Nanobody changes against an SRPBCC family protein

The target is an SRPBCC family protein from a bacterium of the Terrabacteria group, and the sequence may cover only one domain of it. The site is a largely hydrophobic helix together with the loops and strand beside it, and the binder is a nanobody. All structures and binding outcomes here are computer predictions, not measurements.

Target sequence: MSIDIDAPPEAVWPYLVEPEKTMEWFTALKRFDWTSEPGGVGSTFYWLEEASGRQFNINFETTEWEPNRVFAYRMTDGDFFKSYDERWTIDEIPGGCRFTFNDHIVFPYGPIGWIIGYFAARNAATEGAEIRENLKRIVEAEAN

Starting nanobody: EVQLVESGGGLVQAGGSLRLSCVASGISIEDGILAWYRQPPGNERDWVATIIDDEPFYADSVKGRFTVSRDNAKNTLYLQMNSLEPEDTATYYCWDFFHEIWGQGTLVTVSS

Structure prediction before any mutation:
């Protein structure tokens, strides 16, 4: 899912990779710590993410890294999830950039996990919209 | 701190009806995902029904006979069971997906 931001890619990038900035727009994220040197493929980080009144501990490894363009990562260890992969991209467009994220999250517990995954995929356009609008609002306020 | 308490089980004749309740505390069911499971005597727990954003989902064995619903104001999940059959005999459990918490269960016995 994508959102157009009236700012250049380099204005968006810090909000993907700098913990304090990421937590400004991604409000479910309660803690973000790089556990290696930040950045680059193979770098590692930790999230404390909150949903439905429960906190989830998730460790990630960076799988793609192109400053101002691509940040992708996968879960290596954590609570609850069977897998947790995300790919964030920033593409330059006339007048600004286009932020795109693709998530592939596999939930546990057989039939119910499959149903939730199906429901989430079916409603992806609406469920992530609020978080994307937060990023757009914050970045555009700073740039303008 | 999250607790789930089931009630409404009992003995019923085949063809009868029962309504089960699961009262949640420590969590809003509107923000969570609760499900009904059942454990027949001597068997494993099997998924029965789930409701997500007011959209119900059912195991094939109960479709058309069972209805899952919720009352957000009472923080309660319901299972209306109609046309009960002896094979529906089980302990019925409420389960919270995100907290991985079970209720204590409520026994349903369907006599022939």
């Amino acid at each position: 899912m994508s959102i157009d931001i009236d700012a250049p890619p380099e204005a968006v990038w810090p909000y993907l990779v700098e913990p304090e900035k990421t937590m400004e727009w991604f409000t479910a994220l309660k803690r973000f710590d790089w556990t290696s040197e930040p950045g680059g493929v193979g770098s590692t980080f930790y999230w404390l993410e909150e949903a439905s009144g429960r906190q989830f501990n998730i460790n990630f490894e960076t799988t793609e890294w192109e400053p101002n363009r691509v940040f992708a990562y996968r879960m290596t260890d954590g609570d609850f999830f069977k897998s947790y992969d995300e790919r964030w991209t920033i593409d330059e467009i006339p007048g600004g950039c286009r932020f795109t994220f693709n998530d592939h999250i596999v939930f546990p517990y057989g039939p119910i996990g499959w149903i939730i995954g199906y429901f989430a995929a079916r409603n992806a356009a609406t469920e992530g919209a609020e978080i994307r609008e937060n990023l757009k609002r914050i970045v555009e306020a700073e740039a303008n | 701190e999250v607790q789930l308490v089931e009630s409404g089980g009992g003995l019923v004749q085949a063809g009868g009806s029962l309504r089960l309740s699961c009262v949640a505390s420590g969590i809003s069911i509107e923000d969570g995902i609760l499900a009904w499971y059942r454990q027949p005597p001597g068997n494993e727990r099997d998924w029965v029904a789930t409701i997500i954003d007011d959209e119900p989902f059912y195991a094939d064995s109960v479709k058309g006979r069972f209805t899952v619903s919720r009352d957000n104001a009472k923080n309660t999940l319901y299972l209306q069971m109609n046309s009960l059959e002896p094979e529906d005999t089980a302990t019925y459990y409420c389960w919270d997906f995100f907290h991985e918490i079970w209720g204590q269960g409520t026994l349903v016995t369907v006599s022939s």

Residues are numbered sequentially along each chain, not by an antibody scheme. At the start, the nanobody's CDR2 and framework W47 lie along the target helix, which presents P111, I112, I115, I116, F119 and R122. CDR3 reaches from that helix to target F80, the F107 to Y109 loop and the stretch from S52 to F56. Each mutant is made from the working design, meaning the best so far, and is compared with it.

G32→R + T50→D is predicted to be strongly deleterious. In the working design, binder G32 only grazes target S52, while binder T50 rests against target I112. The mutant has no reliable placement, so its contacts are unknown. A carboxylate beside an isoleucine is plausibly costly, as is a long arginine in place of glycine, but the two effects cannot be separated. Neither change is kept.

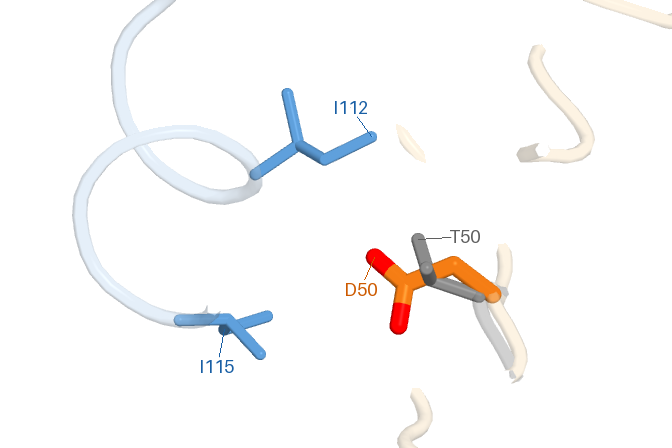
T50→D near target I112 and I115, with the mutant laid onto the earlier pose, the old side chain in gray, the new one in orange and target residues in blue. Only one of the repeated predictions is pictured each time, with dashes for its possible hydrogen bonds; a bond that most other predictions lack is treated as absent in the text.

F98→W + H99→N + E100→Q ranks far worse. Before the change, binder F98 lies against target S52, F56 and F80 and makes a backbone hydrogen bond to R54, and binder H99 hydrogen-bonds to the target S52 backbone. Binder E100 forms a salt bridge with target R54, touches F80 and Y109, and hydrogen-bonds to Y109. Glutamine cannot supply that charge pairing, which is one possible cause, but the mutant's pose is uncertain and no single change can be blamed. The starting design stays.

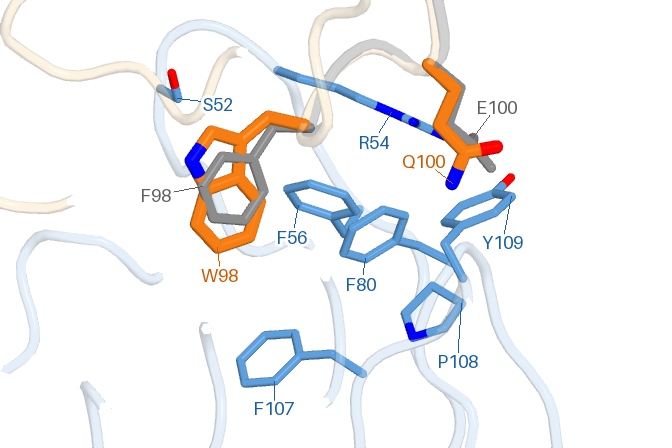
F98→W and E100→Q, laid onto the earlier pose, with target S52, R54, F56, F80, F107, P108 and Y109.

F97→M comes out far behind in the prediction. Binder F97 in CDR3 sits at the center of the site, among target F80, F107, P108, Y109, I112, G113 and I116. With methionine there, the model finds no convincing complex. Since this change is made alone, it suggests that hydrophobicity is not enough and that the pocket prefers a flat, rigid ring to a flexible chain. The mutant is dropped.

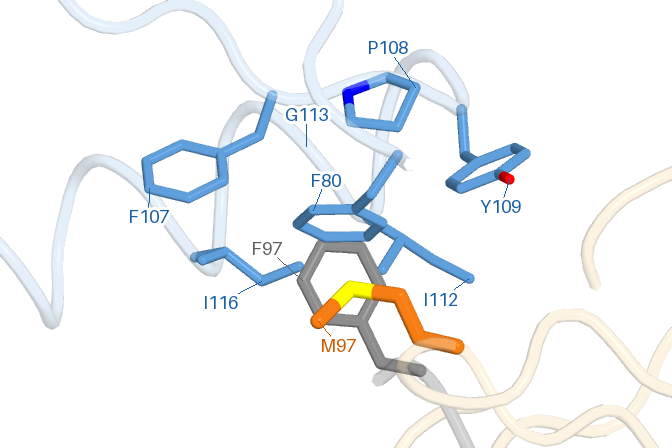
F97→M among target F80, F107, P108, Y109, I112, G113 and I116.

E55→Q + F98→Y is computed to be highly unfavorable. The first change removes the charge that pairs binder E55 in CDR2 with target R122. The second adds a hydroxyl to the ring lying against target S52, F56 and F80. A lost salt bridge or a polar group buried without a partner could each be responsible, and there is no dependable pose to decide between them. Both changes are discarded.

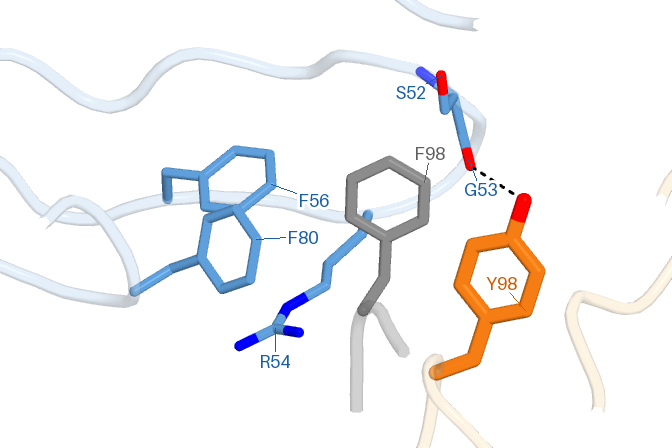
F98→Y beside target S52, G53, R54, F56 and F80.

I52→W + F97→W ranks much worse. Binder I52 in CDR2 touches target I116 and F119, and binder F97 fills the pocket between helix and loops. The mutant cannot be placed with confidence. Tryptophan may be too large for the enclosed space at 97, though added bulk at 52 could also contribute. The working design is unchanged.

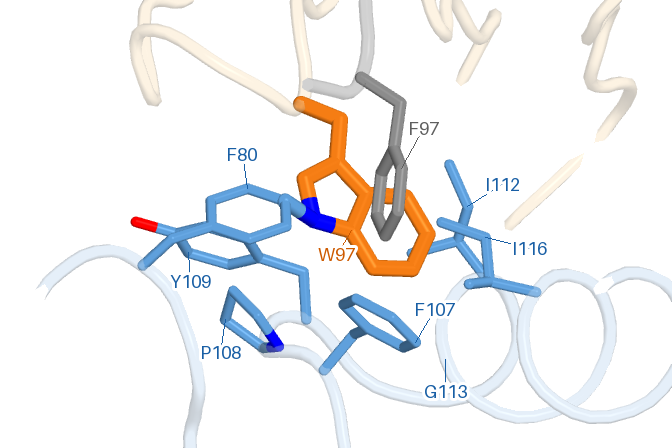
F97→W with target F80, F107, P108, Y109, I112, G113 and I116.

For W95→V, the prediction is strongly deleterious. Binder W95 in CDR3 spans target Y109 and I112, where the loop leads into the helix. Valine is also hydrophobic but probably too short to cover that surface, and no clear binding arrangement emerges for it. This loss belongs to a single change, and W95 is retained.

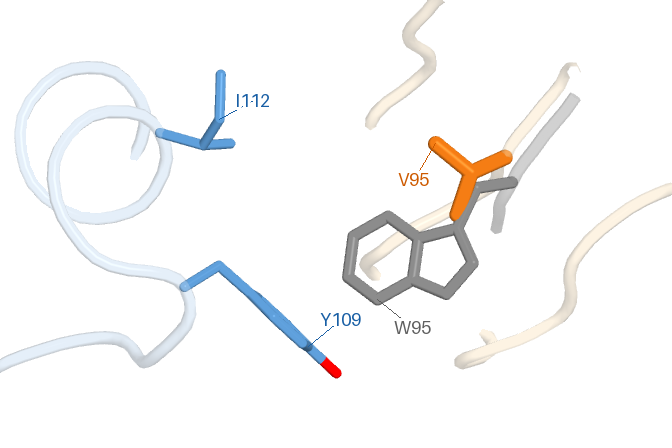
W95→V next to target Y109 and I112.

F57→D + F98→L + H99→A falls far behind in the prediction. Binder F57 in CDR2 covers target I115, binder F98 meets the rings of target F56 and F80, and binder H99 bonds to the target S52 backbone. The mutant gives up all these ring side chains and brings a charge toward the hydrophobic helix. Any of this could matter, and the new contacts are unresolved. None of the changes is carried forward.

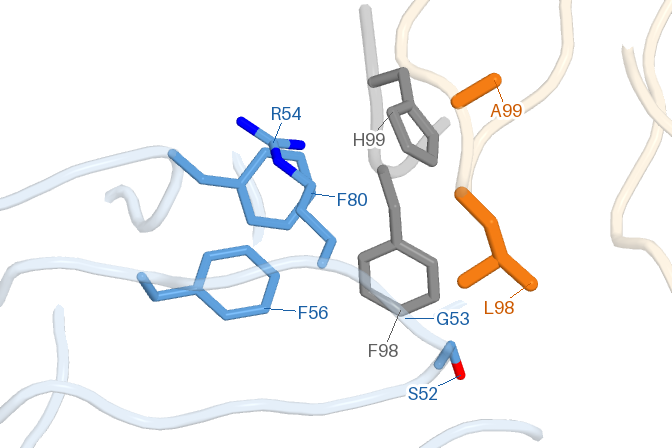
F98→L and H99→A with target S52, G53, R54, F56 and F80.

I52→L + F57→L + F98→P is computed to be very unfavorable. The leucines keep hydrophobic character but alter the shapes facing target I115, I116 and F119. Proline at binder position 98 removes the aromatic ring and the backbone NH, so it may disturb both the packing and the backbone hydrogen bond to target R54. Without a trustworthy pose this remains an inference, and the mutant is set aside.

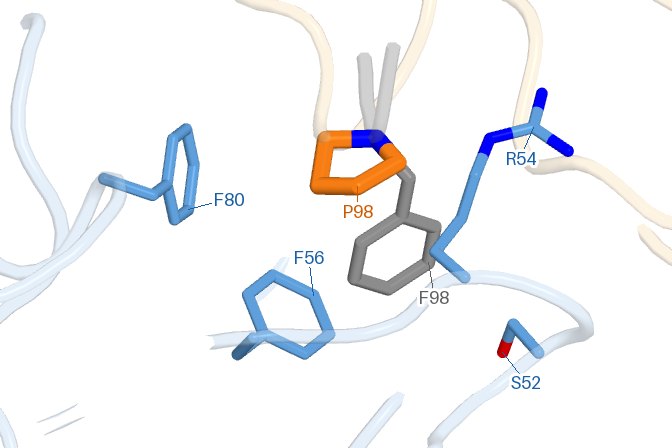
F98→P near target S52, R54, F56 and F80.

D31→N + W95→D + E100→R ranks far worse. Binder D31 in CDR1 makes a backbone hydrogen bond to target S52, which asparagine could in principle keep. The other changes look harsher: aspartate replaces the large ring over target Y109 and I112, and arginine puts a positive charge opposite target R54, where a salt bridge stood. The model does not settle on a complex, and the starting design remains the working design.

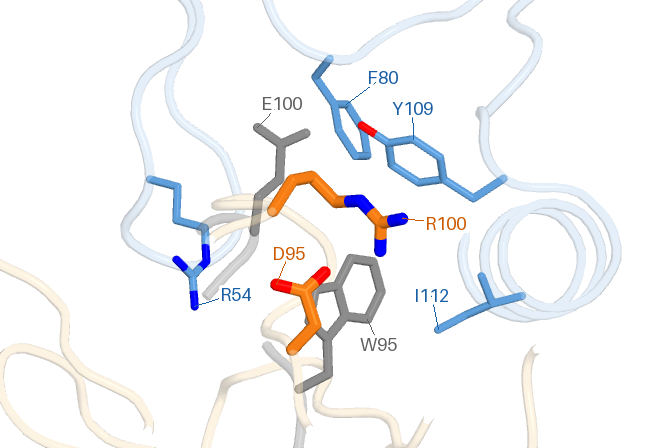
E100→R and W95→D with target R54, F80, Y109 and I112.

I33→A + I52→Y + F97→Y is predicted to be beneficial. Binder Y97 keeps most of the phenylalanine's pocket contacts, loses the one to target F107, and adds a hydrogen bond to the target P108 backbone. Binder Y52 reaches target I115 as well as I116 and F119, while the shortened A33 in CDR1 now only brushes I116. Elsewhere, binder Y37 meets target I112, binder H99 bonds to the target G53 backbone, and binder D31 loses its bond to target S52.

Tyrosine at 97 plausibly fits because it keeps the shape of the ring and finds a partner for its hydroxyl, although the gain cannot be assigned to any one change. This mutant becomes the working design.

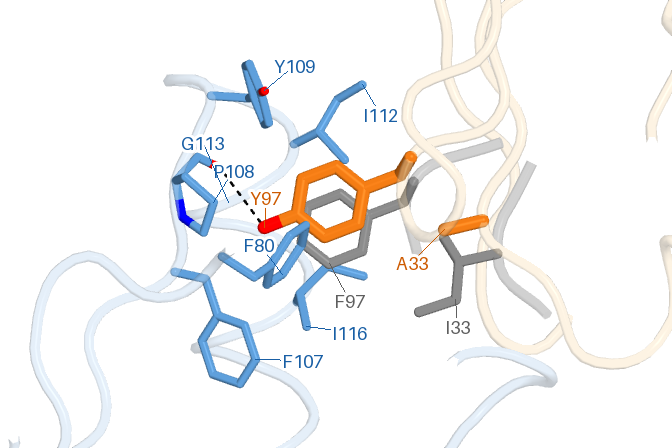
F97→Y and I33→A among target F80, F107, P108, Y109, I112, G113 and I116.

Y52→L + E55→F comes out far behind in the prediction. Binder Y52 covers target I115, I116 and F119, and binder E55 leans on F119 while pairing with target R122. The mutant, whose placement is unreliable, shrinks the first side chain and removes the charge from the second. Both mutants that replace E55 fare badly, but so do both with leucine at 52, and neither change is tested alone. Y52 and E55 stay.

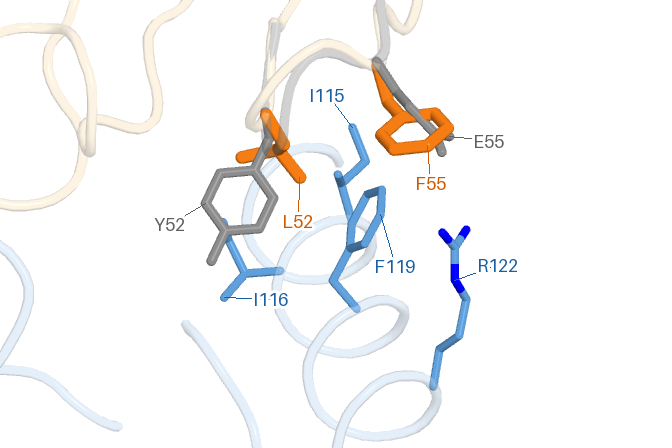
Y52→L and E55→F, laid onto the earlier pose, with target I115, I116, F119 and R122.

D53→E is predicted to be neutral. Binder D53 in CDR2 rests on target F119, and glutamate does the same while lying close to the like charge of target E127. Binder W47 also loses contact with target I115. The longer acid appears to find no useful new partner, and the change is not kept.

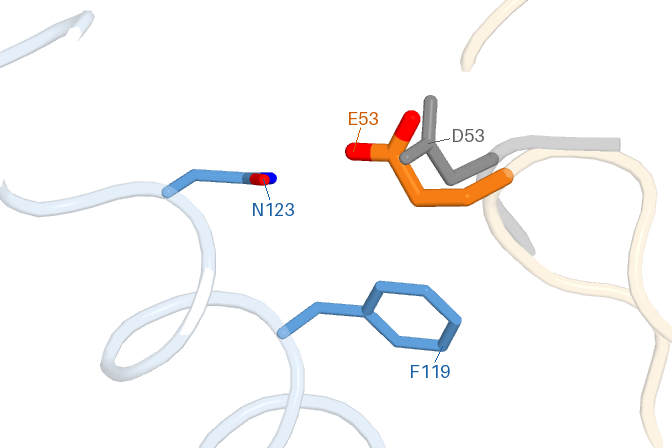
D53→E beside target F119 and N123.

F98→W ranks better. In the working design, binder F98 touches target S52 and F80 and makes the backbone hydrogen bond to R54. Tryptophan preserves these and extends to target F56, F107 and I116, suggesting that the larger ring fills this hydrophobic recess more completely. Binder D53 also gains a salt bridge with target R122. The same change ranks far worse in the company of H99→N + E100→Q, so that result probably reflects those partners or the earlier background. W98 joins the working design.

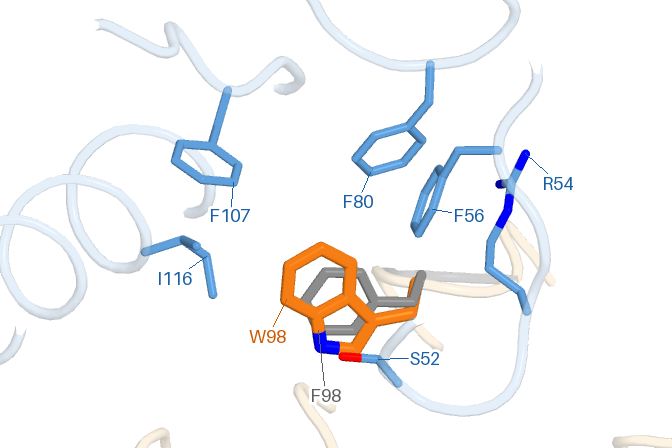
F98→W with target S52, R54, F56, F80, F107 and I116.

T50→I comes out about level in the prediction. Binder T50 now makes only glancing contact with target I112 and I115, and isoleucine does no more, while binder Y52 slips off I115. A hydrophobic side chain seems to be tolerated here without adding real packing. The working design keeps T50.

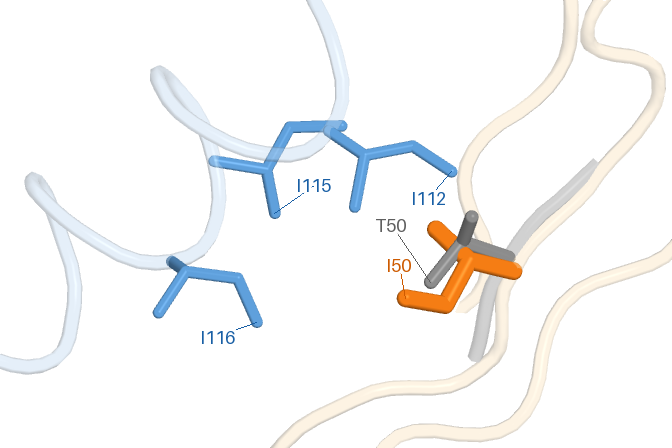
T50→I near target I112, I115 and I116.

T50→I + D53→Q is computed to be favorable. Binder I50 now sits against target I112. Binder Q53 stays on target F119 and trades the salt bridge with R122 for a hydrogen bond to target N123, while binder E55 still pairs with R122. Binder Y52 again loses target I115. Because T50→I alone is neutral, the gain appears to need D53→Q, either by itself or together with I50. An uncharged amide may suit a position near both N123 and the acidic E127 of the target. Both changes are kept.

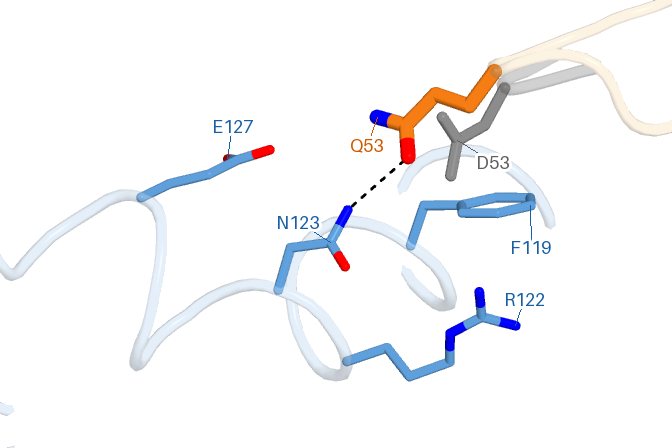
D53→Q with target F119, R122, N123 and E127.

This mutant is the best design overall. It carries I33→A + T50→I + I52→Y + D53→Q + F97→Y + F98→W, ranks far better than the start, and has a confidently predicted interface.

Final nanobody: EVQLVESGGGLVQAGGSLRLSCVASGISIEDGALAWYRQPPGNERDWVAIIYQDEPFYADSVKGRFTVSRDNAKNTLYLQMNSLEPEDTATYYCWDYWHEIWGQGTLVTVSS

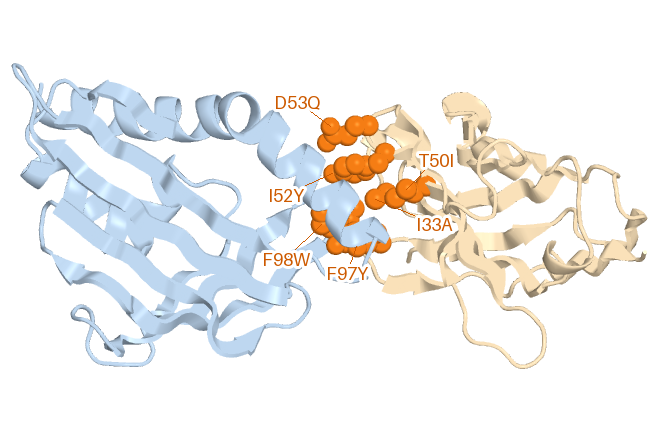
The whole final complex, with the target in pale blue, the binder in pale orange and the side chains that differ from the start as orange spheres.

Against this target, the predictions favor an aromatic CDR3 with each ring sized to its place. Binder W95 covers target Y109. Position 97 takes a six-membered ring in the pocket between helix and loops, where tyrosine can also bond to the target P108 backbone. Position 98 benefits from tryptophan against target F56, F80, F107 and I116. Along the helix, the favored design lays binder Y37, W47, I50, Y52 and F57 over target I112, I115, I116 and F119, and a small residue is acceptable at binder position 33.

Around this core, the predictions favor matched polar partners: binder E100 with target R54 and Y109, binder E55 with target R122, binder H99 with the target G53 backbone, and binder Q53 with target N123. The clearest things to avoid are methionine at 97 and a small side chain such as valine at 95, each predicted to be very costly alone. Acids at 50, 57 or 95, tryptophan at 97, non-aromatic residues at 98, and loss of the negative charge at 55 or 100 also look unfavorable, though that evidence comes only from mutants with several changes.